The target is a DUF1353 domain-containing protein, and the binder is a nanobody. The site combines a helical surface, rich in hydrophobic side chains and arginines, with an adjoining loop and an exposed strand. All structures here are modeled, so every effect on binding is a prediction, not a measurement.

Target sequence: MSDNGSFSGTPKTEWLIDESGKDRDMKLLEDFSYTDPDGKIWLAPISSIINGASIPRPLWITVGSPYTDDYRRASIVHDVAVRSSSTSRKEADVMFYHACLAGGCSKSQARLMYTGVRIGSWASSAIPLGRLDRIKLLFRVPFKRVTDERLLQDKFQDIASSLAELSEDATISEVDERIAVHVTQ

Starting nanobody: QVQLVESGGGLVQAGGSLRLSCAASGYTGGIEVMGWFRQAPGKEREGVAAMFLGDGLLLYADSVKGRFTISRDKGKNTVYLQMDSLKPEDTATYYCAAIRWISDKQFYVHWGQGTQVTVSS

In silico complex, binder last:
Amino acid sequence: MSDNGSFSGTPKTEWLIDESGKDRDMKLLEDFSYTDPDGKIWLAPISSIINGASIPRPLWITVGSPYTDDYRRASIVHDVAVRSSSTSRKEADVMFYHACLAGGCSKSQARLMYTGVRIGSWASSAIPLGRLDRIKLLFRVPFKRVTDERLLQDKFQDIASSLAELSEDATISEVDERIAVHVTQ
Amino acid sequence: QVQLVESGGGLVQAGGSLRLSCAASGYTGGIEVMGWFRQAPGKEREGVAAMFLGDGLLLYADSVKGRFTISRDKGKNTVYLQMDSLKPEDTATYYCAAIRWISDKQFYVHWGQGTQVTVSS
Repeated sequence: MSDNGSFSGTPKTEWLIDESGKDRDMKLLEDFSYTDPDGKIWLAPISSIINGASIPRPLWITVGSPYTDDYRRASIVHDVAVRSSSTSRKEADVMFYHACLAGGCSKSQARLMYTGVRIGSWASSAIPLGRLDRIKLLFRVPFKRVTDERLLQDKFQDIASSLAELSEDATISEVDERIAVHVTQ
Repeated sequence: QVQLVESGGGLVQAGGSLRLSCAASGYTGGIEVMGWFRQAPGKEREGVAAMFLGDGLLLYADSVKGRFTISRDKGKNTVYLQMDSLKPEDTATYYCAAIRWISDKQFYVHWGQGTQVTVSS
């Protein structure tokens, strides 16, 4: 039995062409699951849409696309989990770390992938809706929301440098401590 | 008692560029948003661009997205507005704003004195 849990097998997917003609999303053609080290089953049901939204796109050049071989399976179950109201984002992100290891990532690679989803969680945890509504009134004109890509890349780089100091035996709690230093003001 | 000092305005031909700067000094604690607003003669003040300083969110008026870029120095309360591909309709007094929340529903806006941007055809 693997210390990092196990997958139900090889996922069966088809690529979906978006409105721009690009293959960005995948659809599951059968149930796919990950069983974590505690025995919890993380199910991605048939027909689930996997879009890689867990990691902000500006970080994909640095972290890697969520569809790359060693963590593709982890990304499938994570994308489904983060859209579920039944689990906290933190629980899903911790599951993602272990699933990356089960899929073949090194500890350093899994820590960087985990950092990507933690930055994604932080970036989306967001301004209270009331504050955005108040800014809208002050603006008086229509506006667009844009991710501050430089800020996200800077935070990732600072965290990655800090994580490089950790030993192979460092716990996810120690990883979280390093992340917390850099995603708070 | 925060003070906002704008600079970088001026006269420029259509298609040209300007870079505005806004430095916040004094009591800056609790400022969560900095941004730029503008007012043309005979019009109400309107938003141009805003930055949520710690949250990774930028806002751009539809009329300026793709032409204007808001940015800041890392770790500082200085924000910039790079204005490219300027048009005569961008002519206005540009005001720096700093927004501090008192509660989820109540905020206080600190305004600079404004800097004139004039775009000639």

Numbering runs sequentially along each chain, without an antibody scheme. The nanobody ends at residue 121, and every residue named from 122 upward belongs to the target.

At the start, the nanobody's CDR2 and nearby framework run along target residues 142–148, making backbone hydrogen bonds. Framework F37 lies against the target's L138 and F139, while CDR3 meets R131, R134 and I135.

## Round 1: position 59

L59→A, in CDR2, is predicted to weaken binding. The leucine reaches the target's L132, F139, F143 and R145, whereas alanine touches only F143, and neighboring L57 loses R145 too. Small gains elsewhere do not compensate, probably because a methyl group leaves this largely hydrophobic recess underfilled.

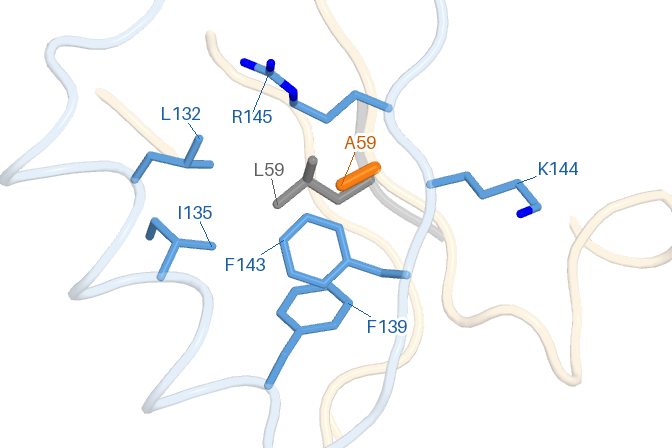
L59→A, with the old side chain in gray, the new one in orange and target residues, including L132, F139, F143 and R145, in blue. Dashes in these pictures mark polar contacts in a single prediction; a bond that most other predictions lack is treated as absent in the text.

## Round 2: position 52

F52→W, also in CDR2, is expected to neither help nor hurt. Phenylalanine rests on the target's I127, and the larger indole extends to L132 and I135. There seems to be room for it, but the extra contact brings no evident benefit, and the starting design remains the running best.

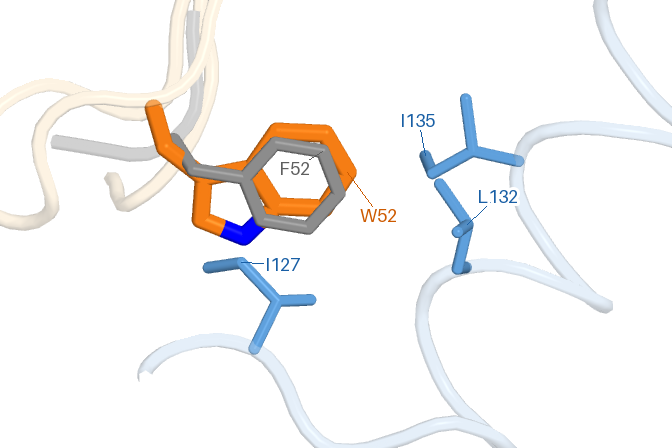
F52→W beside target residues I127, L132 and I135.

## Round 3: positions 54, 57 and 59

Together, G54→Y, L57→D and L59→M are predicted to diminish binding sharply. Beforehand, G54 grazes the target's W122, L57 lies against I127 and R145, and L59 occupies its recess. The variant has no reliable pose. Putting a carboxylate where leucine met a hydrophobic surface could be costly, but no one replacement can be blamed.

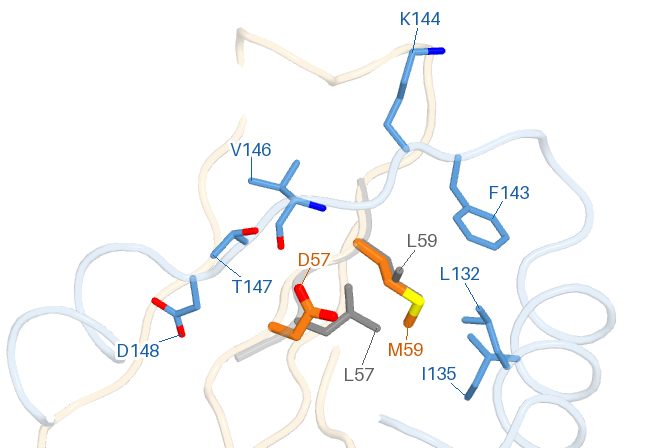
L59→M and L57→D, with the variant laid onto the earlier pose, near target residues L132, F143, V146 and D148.

## Round 4: position 59

L59→I leaves predicted binding essentially unchanged. Isoleucine gives up the target's L132 and R145 but stays against F139 and F143. Set beside the alanine result, this suggests that an aliphatic side chain of leucine's size matters more than its exact branching. The running best keeps L59.

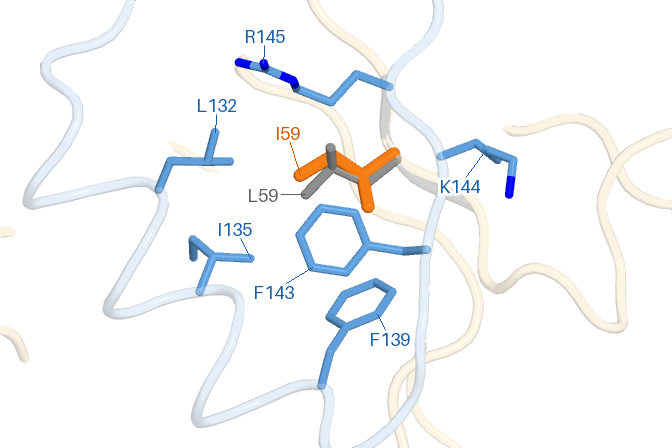
L59→I among target residues L132, F139, F143 and R145.

## Round 5: positions 52, 53 and 104

The combination of F52→P, L53→F and D104→G is expected to hurt. Proline still touches the target's I127, and position 53 has no lasting contact with either side chain. In CDR3, glycine abolishes the salt bridge from D104 to the target's R131, while L57 and L59 lose some packing. The missing charge pair is a plausible cause, as is proline's constraint on CDR2.

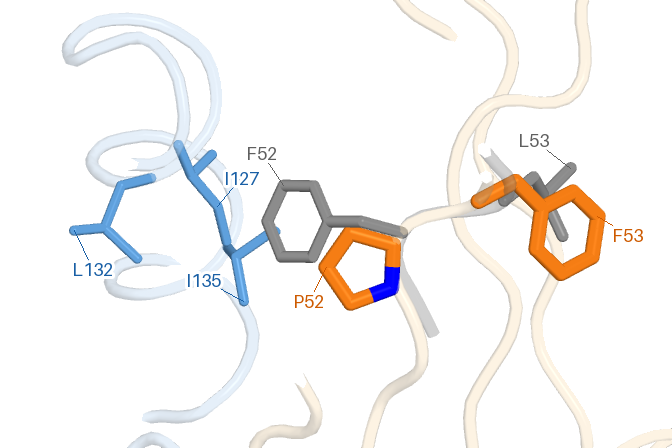
F52→P and L53→F, with target residues I127, L132 and I135.

## Round 6: position 59

With L59→Y, binding is predicted to weaken. Tyrosine keeps the target's L132 and F139, but trades F143 and R145 for I135 and K136, and the nanobody sits in a different pose. The ring is probably too large for the recess in the original arrangement.

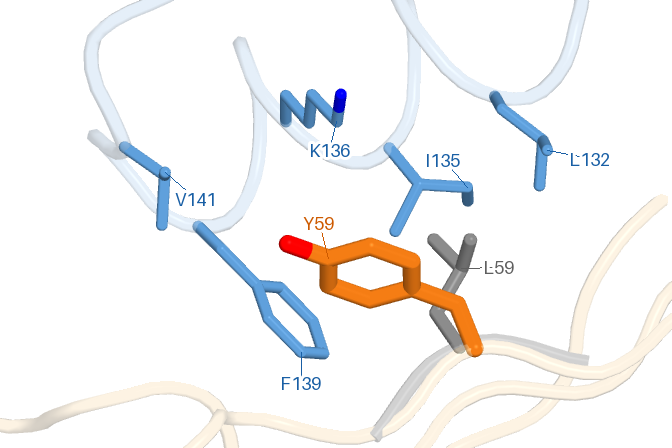
L59→Y, with the old binder laid onto the new pose, near target residues L132, I135, K136 and F139.

## Round 7: positions 52, 58 and 101

F52→Y, L58→R and W101→Y are jointly predicted to weaken binding greatly. In the running best, F52 covers the target's I127 and W101 lies on R131 and I135. L58 makes a backbone hydrogen bond to V146 and packs against V146 and D148. Each replacement adds polarity at a packing position, but the variant's placement is too uncertain to say which contact fails.

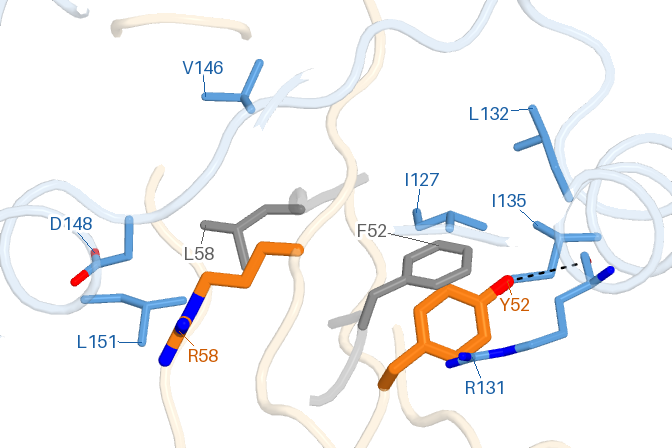
L58→R and F52→Y, with target residues I127, L132, V146 and D148.

## Round 8: position 56

G56→A, in CDR2, is predicted to boost binding. Glycine offers only a backbone hydrogen bond to the target's D148. Alanine preserves it and sets a methyl group against W122 and L152, likely filling a small hydrophobic gap and perhaps steadying the loop. L57 loses I127, while the nanobody's I99 and V109 pick up L138. This variant becomes the running best.

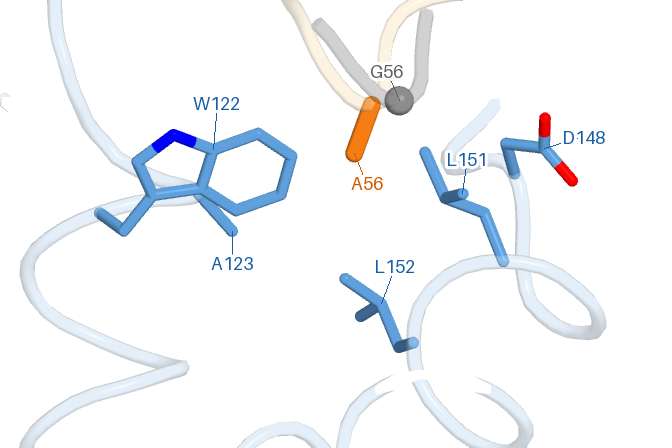
G56→A near target residues W122, D148 and L152.

## Round 9: positions 58, 101 and 107

A large loss of binding is predicted for L58→D, W101→F and F107→I. Aspartate keeps the backbone bond to the target's V146, but loses leucine's packing and brings a negative charge close to D148. F101 retains tryptophan's partners, R131 and I135, while I107 holds R134 and lets go of L138. Repulsion at position 58 is the most obvious suspect, though it is not tested alone.

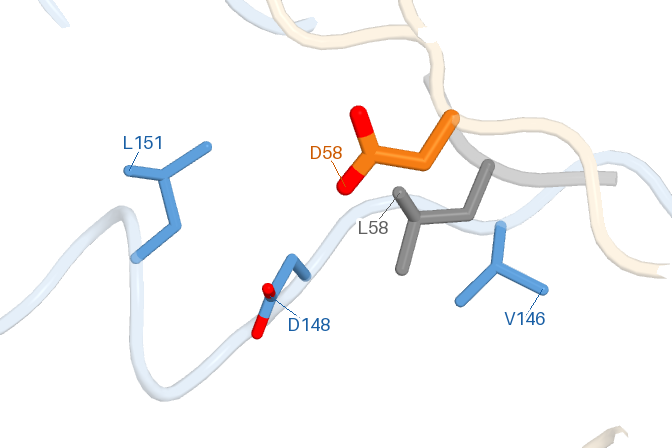
L58→D beside target residues V146, D148 and L151.

## Round 10: position 58

On its own, L58→F is expected to hurt badly. Leucine fits against the target's V146 and D148, but with phenylalanine the complex has no dependable pose. Hydrophobicity is evidently not enough, and a rigid ring may fit poorly where the two backbones pair.

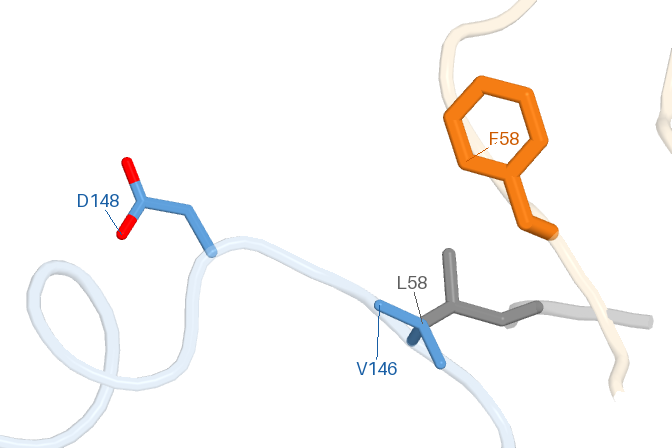
L58→F with target residues V146 and D148.

## Round 11: position 56

A56→M is predicted to diminish binding severely. The backbone bond to the target's D148 and the contact with W122 survive, but methionine reaches A123 and L151 in place of L152. Across the interface, K105 in CDR3 loses its hydrogen bond to R134. A gap suited to a methyl group may admit a long side chain only by shifting the nanobody, so A56 stays.

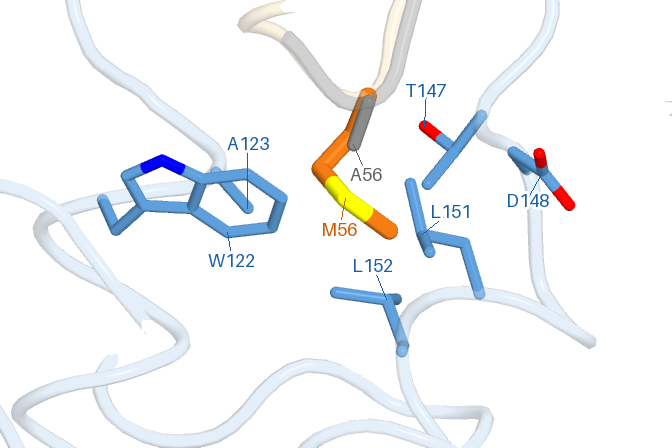
A56→M among target residues W122, A123, D148, L151 and L152.

## Round 12: positions 52, 59 and 105

Combining F52→P, L59→Q and K105→R is predicted to weaken binding substantially. In the running best, F52 meets the target's I127, L59 meets F143 and R145, and K105 forms a backbone hydrogen bond with R134. No trustworthy pose emerges for the variant. A polar amide in the recess and a proline in CDR2 are both possible liabilities, but their effects cannot be separated.

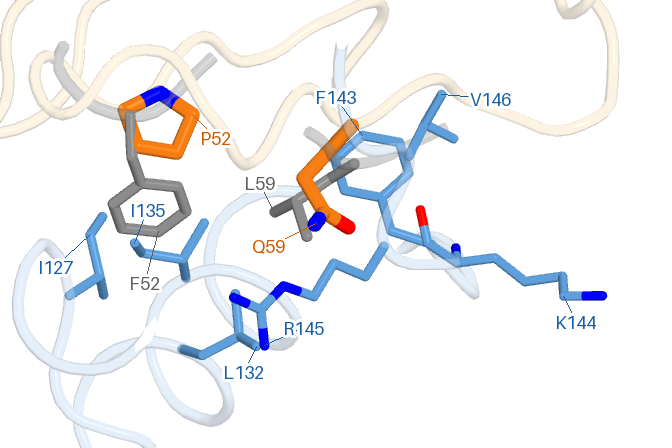
L59→Q and F52→P, with target residues I127, L132, F143 and R145.

## Round 13: positions 54, 55 and 107

G54→N, D55→A and F107→L together are predicted to strengthen binding. N54 only brushes the target's W122, as glycine did. D55 lay against I127, whereas alanine lightly touches W122, I127 and L151. L107 keeps R134 but gives up L138, which the nanobody's I99 also loses.

The contacts do not readily explain the gain. Removing a charge from hydrophobic surroundings may help, but no replacement is isolated. All three carry forward, alongside A56, as the new running best.

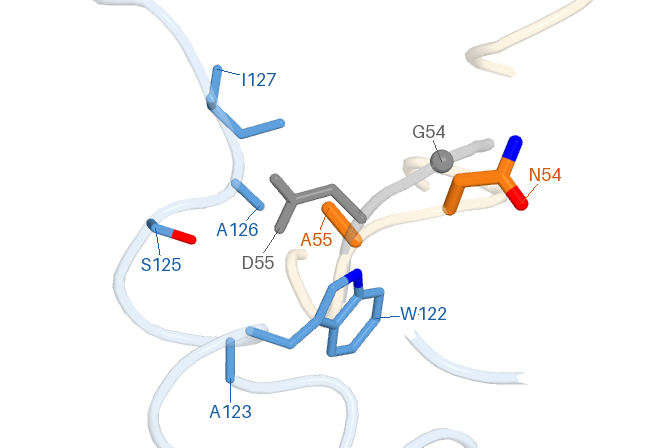
D55→A and G54→N near target residues W122, A123 and I127.

## Round 14: positions 56, 101 and 107

A56→G, W101→F and L107→F, taken together, are expected to hurt. Glycine keeps the backbone bond to the target's D148 but loses L152. F101 still meets R131, R134 and I135, and F107 still meets R134. Losing the methyl group fits the result of round 8, although the CDR3 replacements may contribute, and the running best is unchanged.

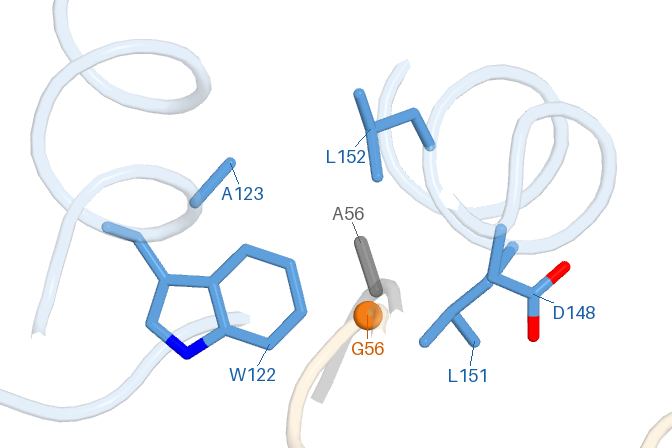
A56→G beside target residues W122, D148 and L152.

## Round 15: positions 56, 104 and 107

Binding is predicted to diminish steeply with A56→G, D104→S and L107→R. Position 56 again loses the target's L152, and serine makes only a glancing contact with R131 where aspartate formed a salt bridge. R107 replaces packing on R134 with a nearby like charge. The drop exceeds that of round 14, which suggests that this arginine-rich helix suits a CDR3 made more positive poorly.

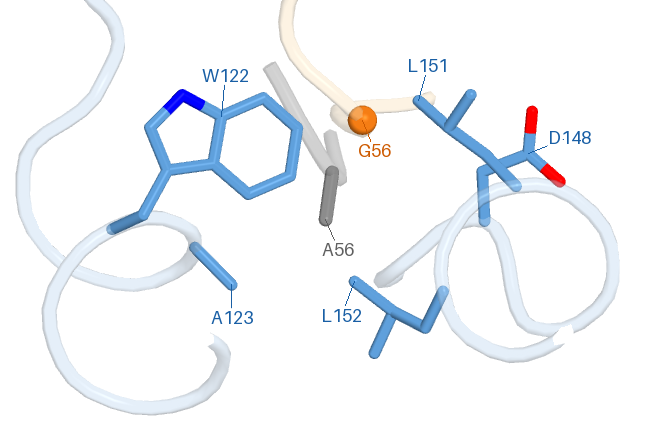
A56→G with target residues W122, D148, L151 and L152.

## Round 16: position 58

L58→Y is predicted to weaken binding by a wide margin. Tyrosine keeps the backbone bond to the target's V146 and the packing on D148, and even adds a hydrogen bond to D148. However, it loses leucine's packing on V146. Read with round 10, this suggests that an aromatic ring fits badly here and that a polar bond cannot make up for it.

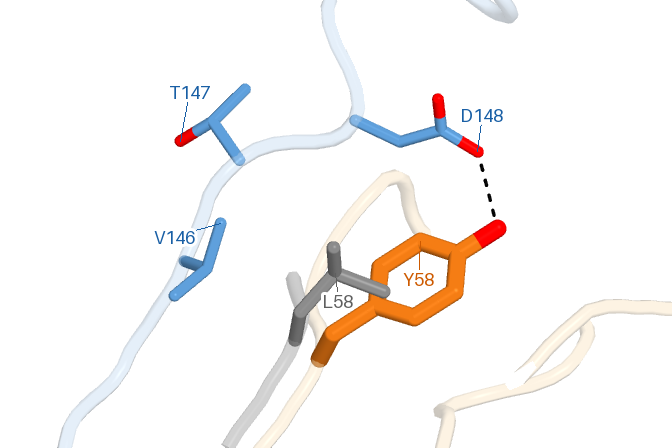
L58→Y beside target residues V146, T147 and D148.

## The resulting design

The best design overall comes from round 13 and carries G54→N, D55→A, G56→A and F107→L. It is predicted to bind far more strongly than the starting nanobody, with moderate confidence in the modeled interface.

Final nanobody: QVQLVESGGGLVQAGGSLRLSCAASGYTGGIEVMGWFRQAPGKEREGVAAMFLNAALLLYADSVKGRFTISRDKGKNTVYLQMDSLKPEDTATYYCAAIRWISDKQLYVHWGQGTQVTVSS

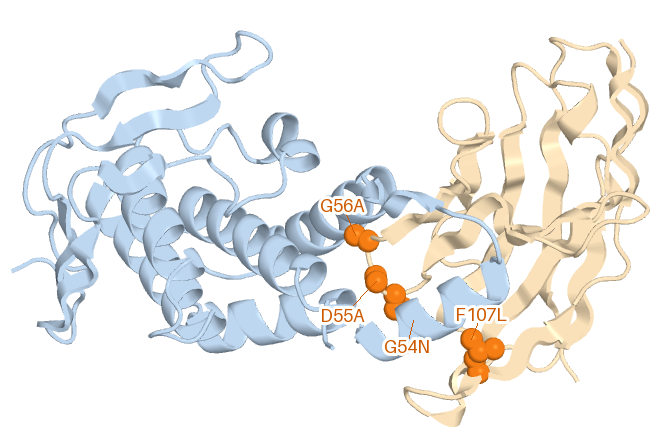
The whole final complex, with the target in pale blue, the nanobody in pale orange and the side chains that differ from the start as orange spheres.

## What this target wants

The predictions favor a binder that follows the target's exposed strand and adjoining loops, with backbone hydrogen bonds from A56 to D148, L58 to V146, Y60 to K144 and D62 to P142. Framework F37 and CDR2 A50 cover the target's F139, while E44, D62 and K74 pair with R140, K144 and D158. Those framework and A50 contacts appear in both the starting and final designs, but are never tested by replacement.

In CDR2, the predictions favor closely matched nonpolar side chains. Position 56 does best with alanine, ahead of glycine or methionine. Position 58 favors leucine against V146, and position 59 takes leucine or isoleucine, while position 52 accepts phenylalanine or tryptophan. N54, A55 and L107 are supported only as a group.

Toward the target's R131 and R134, the models favor acidic partners for R131, as E32 and D104 provide, with nonpolar packing from positions 101 and 107, though the evidence comes from combined replacements. They argue against aromatic rings at 58, alanine or tyrosine at 59 and a long side chain at 56. More tentatively, they disfavor a negative charge beside the target's D148 or a positive one beside R134.